Editing a nanobody against yeast OST6

The target is the thioredoxin domain of Saccharomyces cerevisiae OST6, a subunit of dolichyl-diphosphooligosaccharide--protein glycosyltransferase.

Target sequence: QLKDDTGVITVTADNYPLLSRGVPGYFNILYITMRGTNSNGMSCQLCHDFEKTYHAVADVIRSQAPQSLNLFFTVDVNEVPQLVKDLKLQNVPHLVVYPPAESNKQSQFEWKTSPFYQYSLVPENAEN

Starting nanobody, numbered sequentially along the chain: EVQLLESGGGEVQPGGSLRLSCAASGFTISSYFMSWYRQAPGKQREWVSIIETSGDINYAESVKGRFTISRDNAKNTLYLQMSSLRAEDTAVYYCARHANDGYIRLVGDNVDYWGQGTLVTVKP

Here is the predicted structure of the unmutated complex.
């Protein structure tokens, strides 16, 4: 797996089919972002602002809690449009968390179909 | 009430120039991403240019180098300076305000208000 200096794994179009099977014994944490612009020339400042925080959290966990069962991923929707379809995403950014699969469900675990938690990255009025 | 009023359209010869204006009322223009779109007869509306709250600017490839978007915050007005005009630039040009909720849509244009449009005709 291709980890950067902070321990975050970059998902690409080439590795997405394998990585999307997930790692059932771990929390799989996905930061879904957009680098560059959408088709209307819009860039995502919120995506860029939270990416620093995301990498900082991953780095802290890697250095201070190395035995933890957490895997941190980043996914750029412009690079991996299949993820947008698989998770039915309408906008960016998203922070998505898959808890560790129960032992009797580990062979069935995958990002497309497994239950996940999604967290708001805009404090107030982010219910959309 | 939010209103966007475009002006400055008209007929021009190929290679000519026009400046479009969009007078905004009911909101502060610098607080929103603002865009120009255009719609040629029988075609779908297409994005032309955007100026973001930060001042960052992007253009559709078809107009890059020929069109310049700008805003005047004191006049609460958006501009599109068009030069080197071509027949394919003939369209109704629309001023647009994008929703300001921090998220970026992956589908659609995220426009919450449109102007009524101003016609630009480049004679063949």
């Amino acid at each position: 797996q291709l980890k950067d200096d902070t321990g975050v794994i970059t998902v690409t179009a080439d590795n997405y089919p394998l990585l999307s099977r997930g790692v059932p014994g771990y929390f799989n944490i996905l930061y879904i972002t957009m680098r560059g612009t959408n088709s209307n020339g819009m860039s995502c400042q919120l995506c860029h602002d939270f990416e620093k925080t995301y990498h900082a959290v991953a780095d802290v966990i890697r250095s201070q809690a190395p035995q933890s069962l957490n895997l941190f991923f980043t996914v750029d929707v412009n690079e991996v449009p299949q993820l947008v379809k698989d998770l039915k995403l309408q906008n960016v950014p998203h922070l998505v968390v898959y808890p560790p699969a129960e032992s009797n469900k580990q062979s069935q675990f995958e990002w497309k179909t497994s239950p996940f938690y999604q967290y708001s990255l805009v404090p107030e009025n982010a219910e959309n | 009430e939010v209103q966007l009023l475009e002006s400055g359209g008209g007929e021009v010869q190929p290679g000519g120039s026009l400046r479009l204006s969009c007078a905004a009322s009911g909101f502060t223009i610098s607080s929103y991403f603002m865009s120009w779109y255009r719609q040629a007869p029988g075609k779908q509306r297409e994005w032309v240019s955007i100026i973001e709250t930060s001042g960052d600017i992007n253009y559709a490839e078809s107009v890059k180098g020929r069109f310049t978007i700008s805003r005047d915050n004191a006049k609460n007005t958006l501009y599109l300076q068009m030069s080197s005009l071509r027949a394919e630039d003939t369209a109704v040009y629309y001023c647009a305000r994008h929703a300001n909720d921090g998220y970026i849509r992956l589908v659609g244009d995220n426009v919450d208000y449109w102007g009524q449009g101003t016609l630009v005709t480049v004679k063949p």

All structures and binding changes described here are a computer model's predictions, not laboratory observations.

1. What does F33->Y do in the binder's CDR1? The modelled interface improves, and this design becomes the baseline, the best so far, on which the next edit is made. Both rings rest against target M42, but tyrosine also forms a hydrogen bond with the target's S43 backbone. That addition probably explains the gain, even though the backbone of binder R105 loses its bond to target N38.

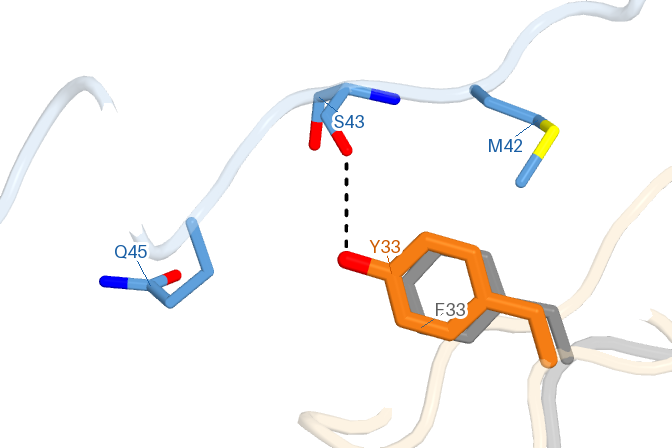
F33->Y beside target M42, S43 and Q45, with the old side chain gray, the new one orange and target residues blue. In every panel, a dashed line is a polar contact in that particular model; the description keeps to bonds found in a majority of the models.

2. Does I57->T in CDR2 make a difference? By the model, the design is about as likely to bind, so the baseline stays. Neither side chain holds a steady contact with the target, which may be why a smaller, more polar one is tolerated. Binder N100 picks up contacts with target N128, to no clear benefit.

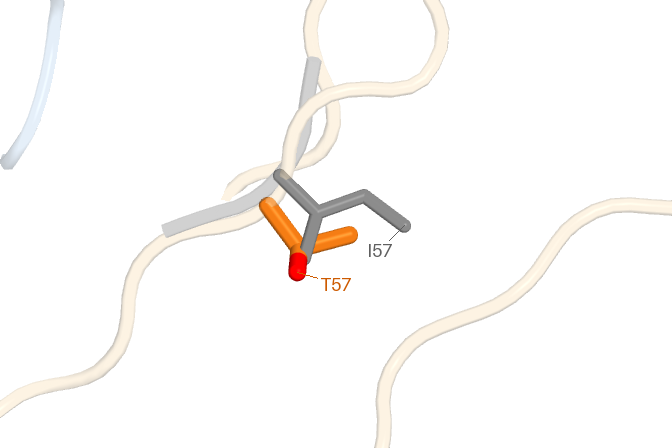
I57->T, with no target residue near enough to draw.

3. How does L106->W in CDR3 fare? The modelled interface deteriorates sharply, and the edit is dropped. Leucine nestles among target V77, V84, L89, Q90, N91 and V92. Tryptophan keeps the backbone hydrogen bond to target Q90 but lies against V77, N78, P81 and V84, giving up the packing along L89 to V92. It appears too bulky for the largely hydrophobic spot that leucine fills.

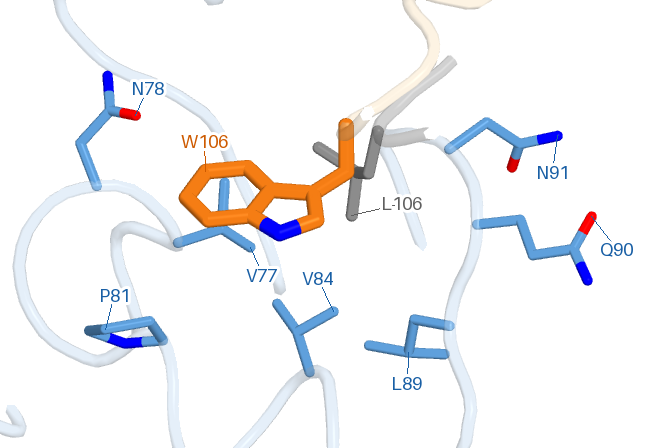
L106->W among target V77, N78, P81, V84, L89, Q90 and N91.

4. What follows from I104->M in CDR3? The design is less likely to bind, by the model, so isoleucine stays. Methionine keeps the contacts with target M34, M42, S43 and C44 and the backbone bond to V92, and it also reaches N38. Binder L106 loses touch with target V77. Such similar contacts do not readily explain the drop, though a flexible chain may cost more to hold in place than a branched one.

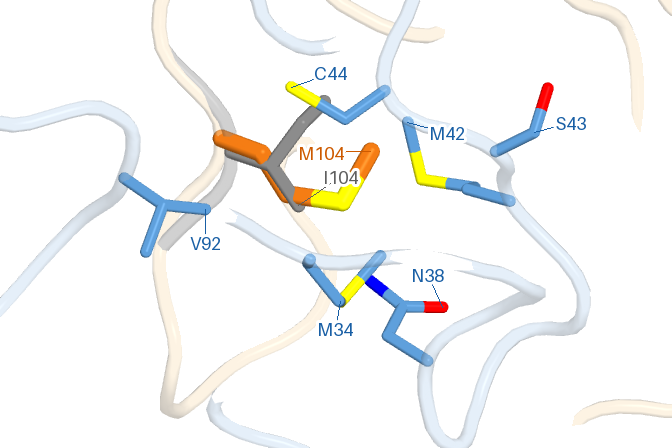
I104->M with target M34, N38, M42, S43, C44 and V92.

5. What happens with E52->S in CDR2? The modelled interface deteriorates, and the baseline is unchanged. Glutamate hydrogen-bonds to both the backbone and side chain of target S43, whereas serine seems too short to reach. Binder Y33 gains a bond to that target residue, but the binder's framework residues Y37 and W47 lose theirs to target N40, suggesting a wider disturbance along this loop.

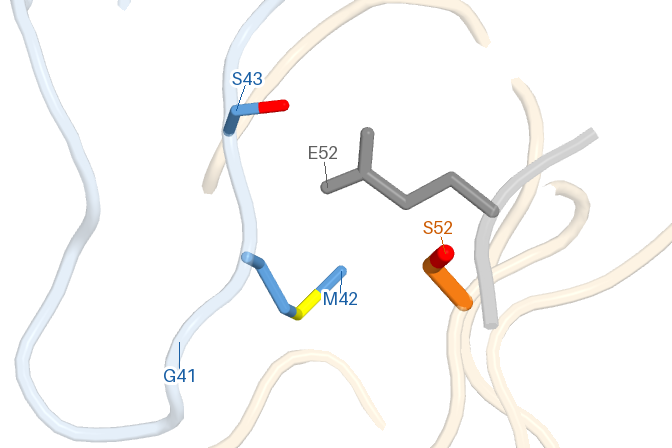
E52->S near target G41, M42 and S43.

6. What comes of reversing a CDR3 charge with R105->D? The model rates this design slightly more likely to bind, and it becomes the baseline. Arginine only grazes target N38, Q90 and N91. With aspartate, the backbone hydrogen bond to target N38 returns, while binder L106 slips away from target V77. The starting design made that same bond with arginine, so any help from the new side chain is probably indirect.

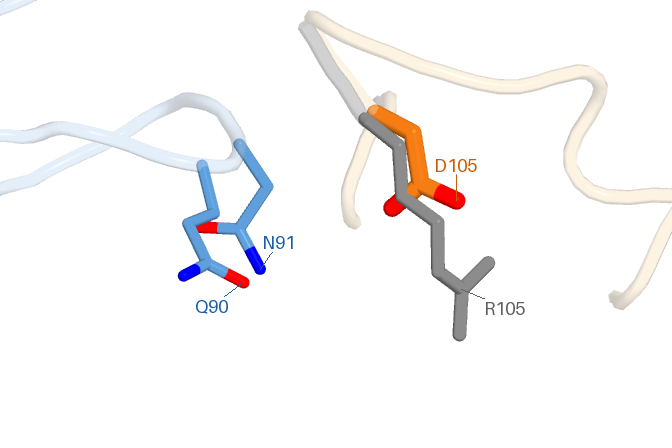
R105->D beside target Q90 and N91.

7. How does the design respond to Y103->I in CDR3? The modelled interface holds about level, and the edit is not kept. Tyrosine lies across target N91, V92, P93 and V122 and hydrogen-bonds to S120 and the L121 backbone. Isoleucine retains only the packing on target N91, and binder I104 loses target M34 and M42. The contacts do not explain why so much can go at so little cost.

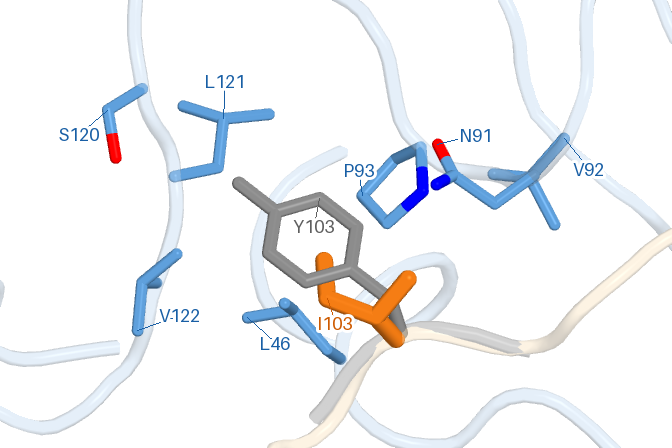
Y103->I with target N91, V92, P93, S120, L121 and V122.

8. What is the effect of D101->I in CDR3? Binding becomes less likely, by the model, so aspartate remains. It only brushes target V122 and N128, and isoleucine finds no lasting partner. Binder G102 gains backbone bonds with target Q45 and L46, while binder Y103 comes away from target N91 and V92. The hydrophobic replacement may shift the loop unfavorably.

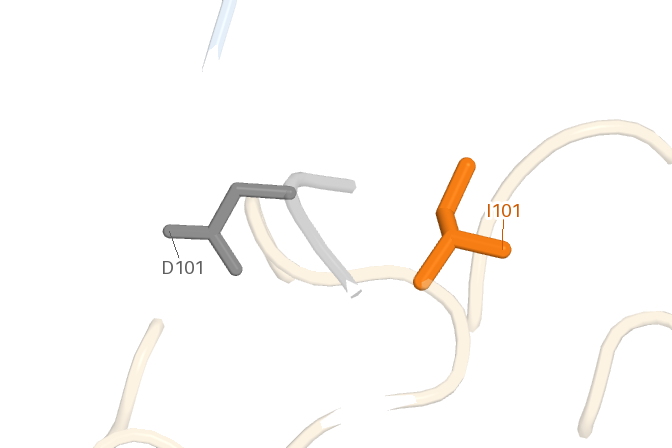
D101->I, with the old binder laid onto the new pose and no target residue close enough to draw.

9. Does I57->T behave differently on the present baseline? Again the modelled interface is little changed, and the edit is left out. Neither residue engages the target steadily. Small shifts elsewhere may offset each other: binder Y32 meets target E127, for example, while binder N110 leaves target M42.

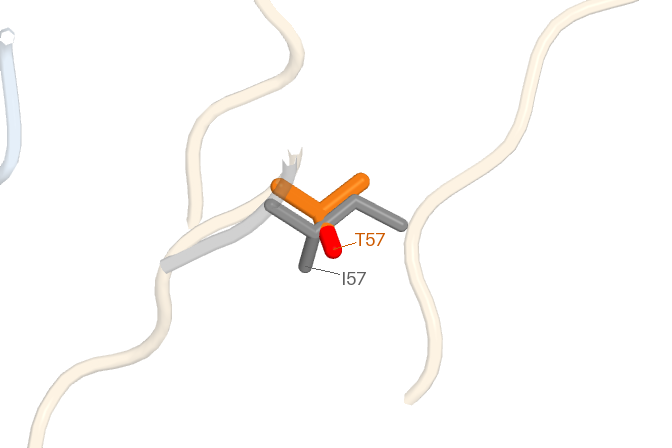
I57->T, with no target residue within drawing range.

10. What does Y103->R bring to CDR3? The modelled interface deteriorates, so tyrosine is retained. Arginine touches and hydrogen-bonds to target N91 and S120, but lacks the ring's contacts with V92, P93 and V122. Binder D105 also loses its backbone bond to target N38. Since isoleucine gave up the same packing without penalty, the trouble may be a positive charge beside this nonpolar patch.

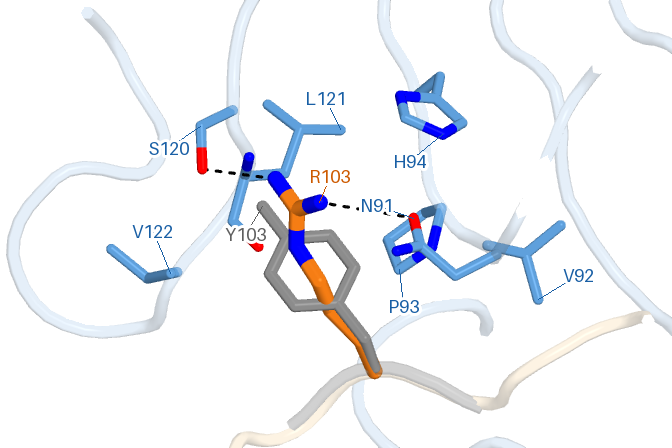
Y103->R near target N91, V92, P93, H94, S120, L121 and V122.

11. Does removing a CDR3 charge with D109->N matter? The design is about as likely to bind as before, by the model, and the baseline stands. Both residues merely skim target N40 and M42, so the charge seems to count for little here. Nearby, binder Y37 gains packing against target N40 as binder G108 loses its backbone bond to it.

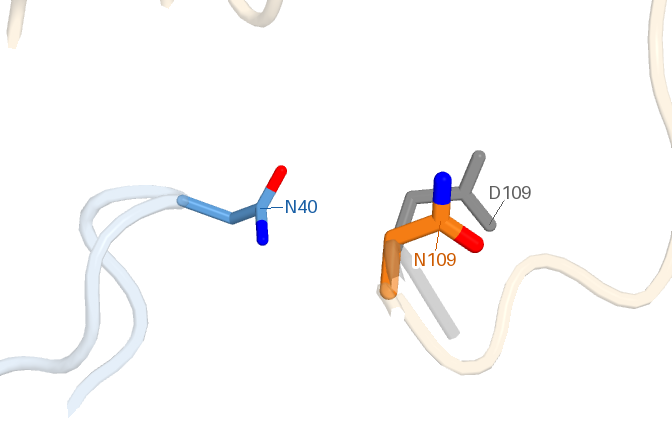
D109->N beside target N40.

12. How does I104->Y in CDR3 turn out? By the model, the design is far less likely to bind, and the edit is discarded. Tyrosine keeps the contacts with target M42, S43 and C44 and the backbone bond to V92, and adds a bond to the Q45 backbone, but it loses M34. Its binder neighbors suffer too, with Y103 leaving target V92 and D105 leaving target N38. The large ring probably fits poorly where isoleucine sat.

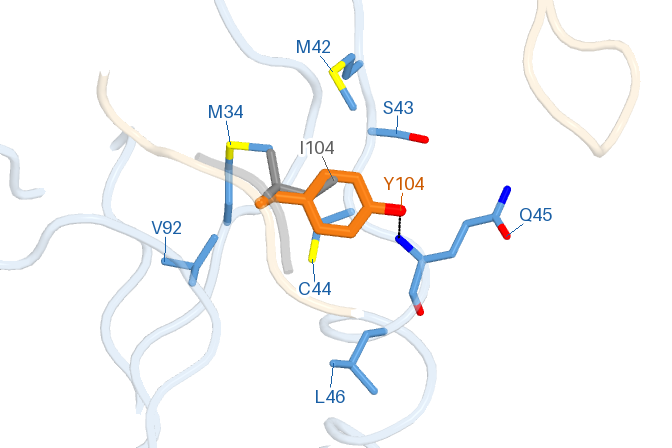
I104->Y among target M34, M42, S43, C44, Q45, L46 and V92.

13. And I104->Q at the same position? The modelled interface deteriorates greatly, leaving the baseline in place. Glutamine sits against target M42, C44 and V92 and preserves the backbone bond, but no longer meets M34 or S43. Binder Y103 loses contacts with target V92, L121 and V122. Taken with methionine and tyrosine, this suggests a site that needs both a compact shape and a nonpolar surface.

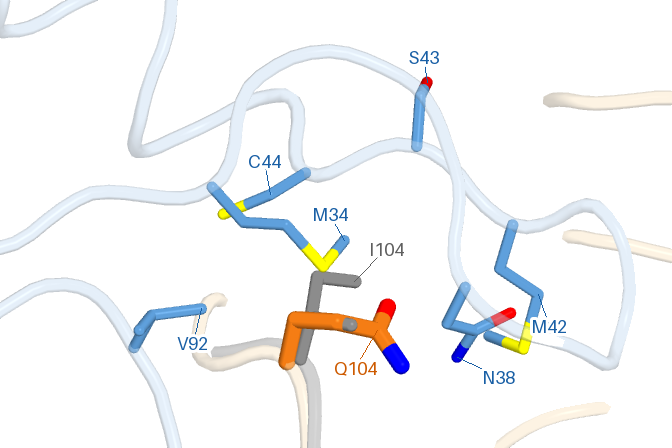
I104->Q with target M34, N38, M42, S43, C44 and V92.

14. Where does A99->K in CDR3 lead? The design is more likely to bind, by the model, and is carried forward as the baseline. Neither alanine nor lysine makes steady contact with the target. Binder N58 and I104 lose packing on target G41 and M42 respectively, and binder D105 loses its bond to target N38. The contacts therefore do not explain the gain, and an effect on loop shape or overall charge is only a guess.

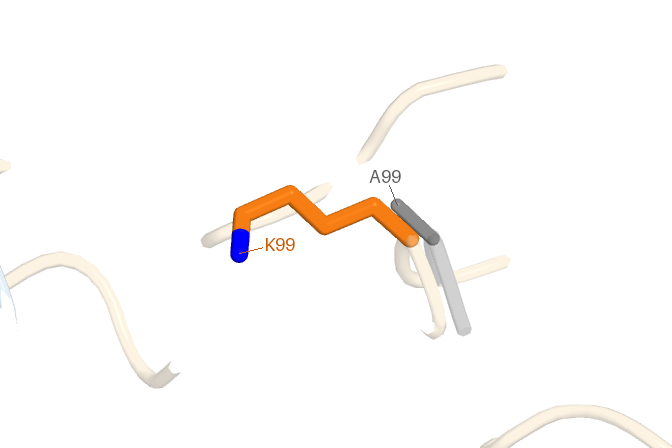
A99->K, with no target residue close enough to show.

15. What results from L106->I, a swap of isomers in CDR3? The modelled interface deteriorates, and leucine stays. Isoleucine touches the same target residues, adds V77 and keeps the backbone bond to Q90, while binder Y33 and T53 gain bonds to target Q45. These contacts do not account for the decline. Alongside the tryptophan result, it hints that exact shape matters, with branching next to the backbone fitting less well.

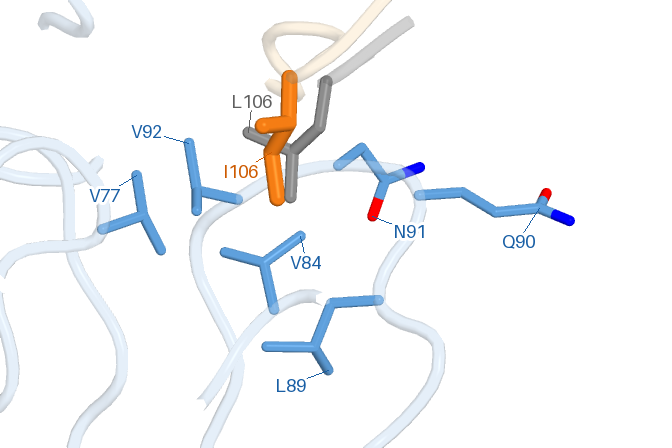
L106->I among target V77, V84, L89, Q90, N91 and V92.

16. What does H98->Y change in CDR3? The model finds binding about equally likely, so the edit is not adopted. Histidine and tyrosine both lean on target M42, and no other contacts change. Either flat ring seems able to cover the methionine.

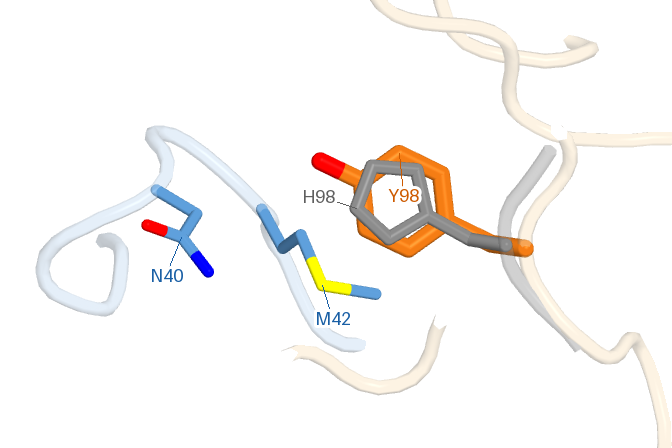
H98->Y beside target N40 and M42.

17. How does E52->H in CDR2 compare? The modelled interface stays much the same, and the baseline keeps glutamate. Histidine preserves the hydrogen bond to the target's S43 backbone and trades the side-chain bond for packing. Given the result with serine, reaching that backbone appears to matter more than carrying a negative charge.

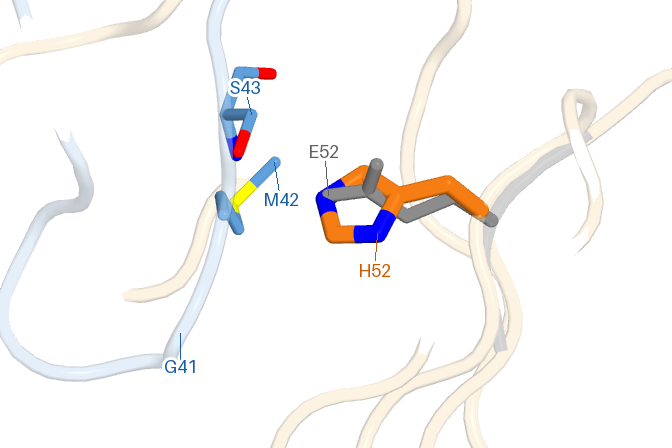
E52->H near target G41, M42 and S43.

18. What about T53->Q in CDR2? The likelihood of binding hardly moves, by the model, and threonine is kept. Neither residue settles against the target, so the longer polar side chain apparently has nothing to add.

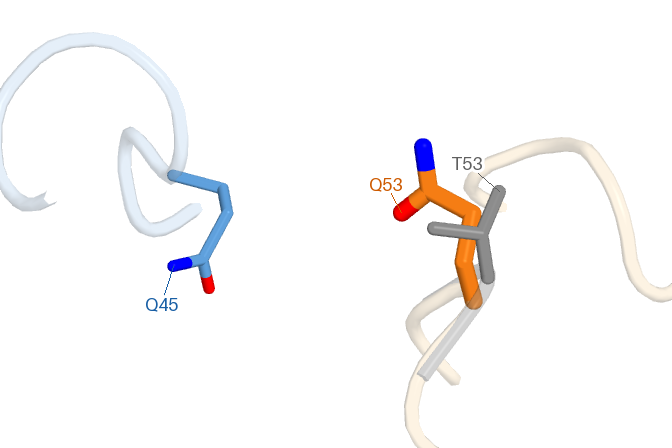
T53->Q near target Q45.

The best design overall comes from trial 14 and carries F33->Y, R105->D and A99->K. By the model, it is far more likely to bind than the starting nanobody, and its interface is predicted with confidence.

Final sequence: EVQLLESGGGEVQPGGSLRLSCAASGFTISSYYMSWYRQAPGKQREWVSIIETSGDINYAESVKGRFTISRDNAKNTLYLQMSSLRAEDTAVYYCARHKNDGYIDLVGDNVDYWGQGTLVTVKP

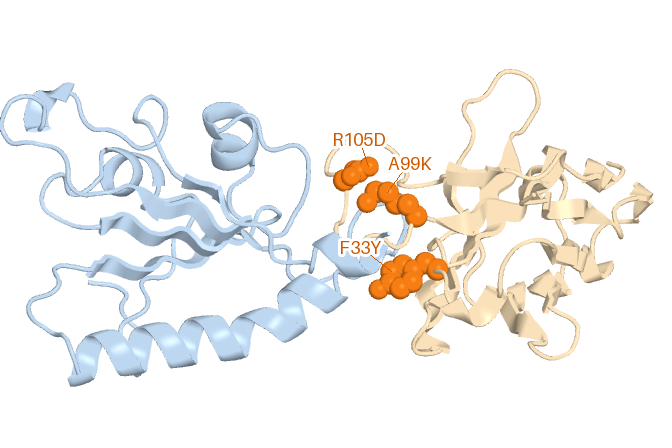
The whole final complex, with the target pale blue, the binder pale orange and side chains that differ from the start as orange spheres.

What does this target want from a binder? Above all, the predictions favor closely fitting aliphatic side chains in CDR3. Binder I104 sits against target M34 and C44, and binder L106 against target V84 and L89 to V92, while their backbones pair with target V92 and Q90 respectively. Every replacement tried loses ground. Large rings at either position and polar glutamine at 104 cost the most, but even methionine at 104 and isoleucine at 106 fall short.

Along the target's N40 to S43 loop, the predictions favor packing combined with hydrogen bonds. Tyrosine at binder position 33 covers target M42 and bonds to the S43 backbone. Binder position 52 suits a polar side chain long enough to reach that backbone, such as glutamate or histidine, and position 98 accepts either ring tried. Binder Y37, W47, I50 and N58 also hold this loop, though no trial edits them.

Elsewhere on the binder, the predictions accept tyrosine or isoleucine at 103 but disfavor arginine there and isoleucine at 101. They prefer lysine at 99 and, slightly, aspartate at 105, although neither has a steady target contact in the final design. The edits tried at 53, 57 and 109 make little predicted difference.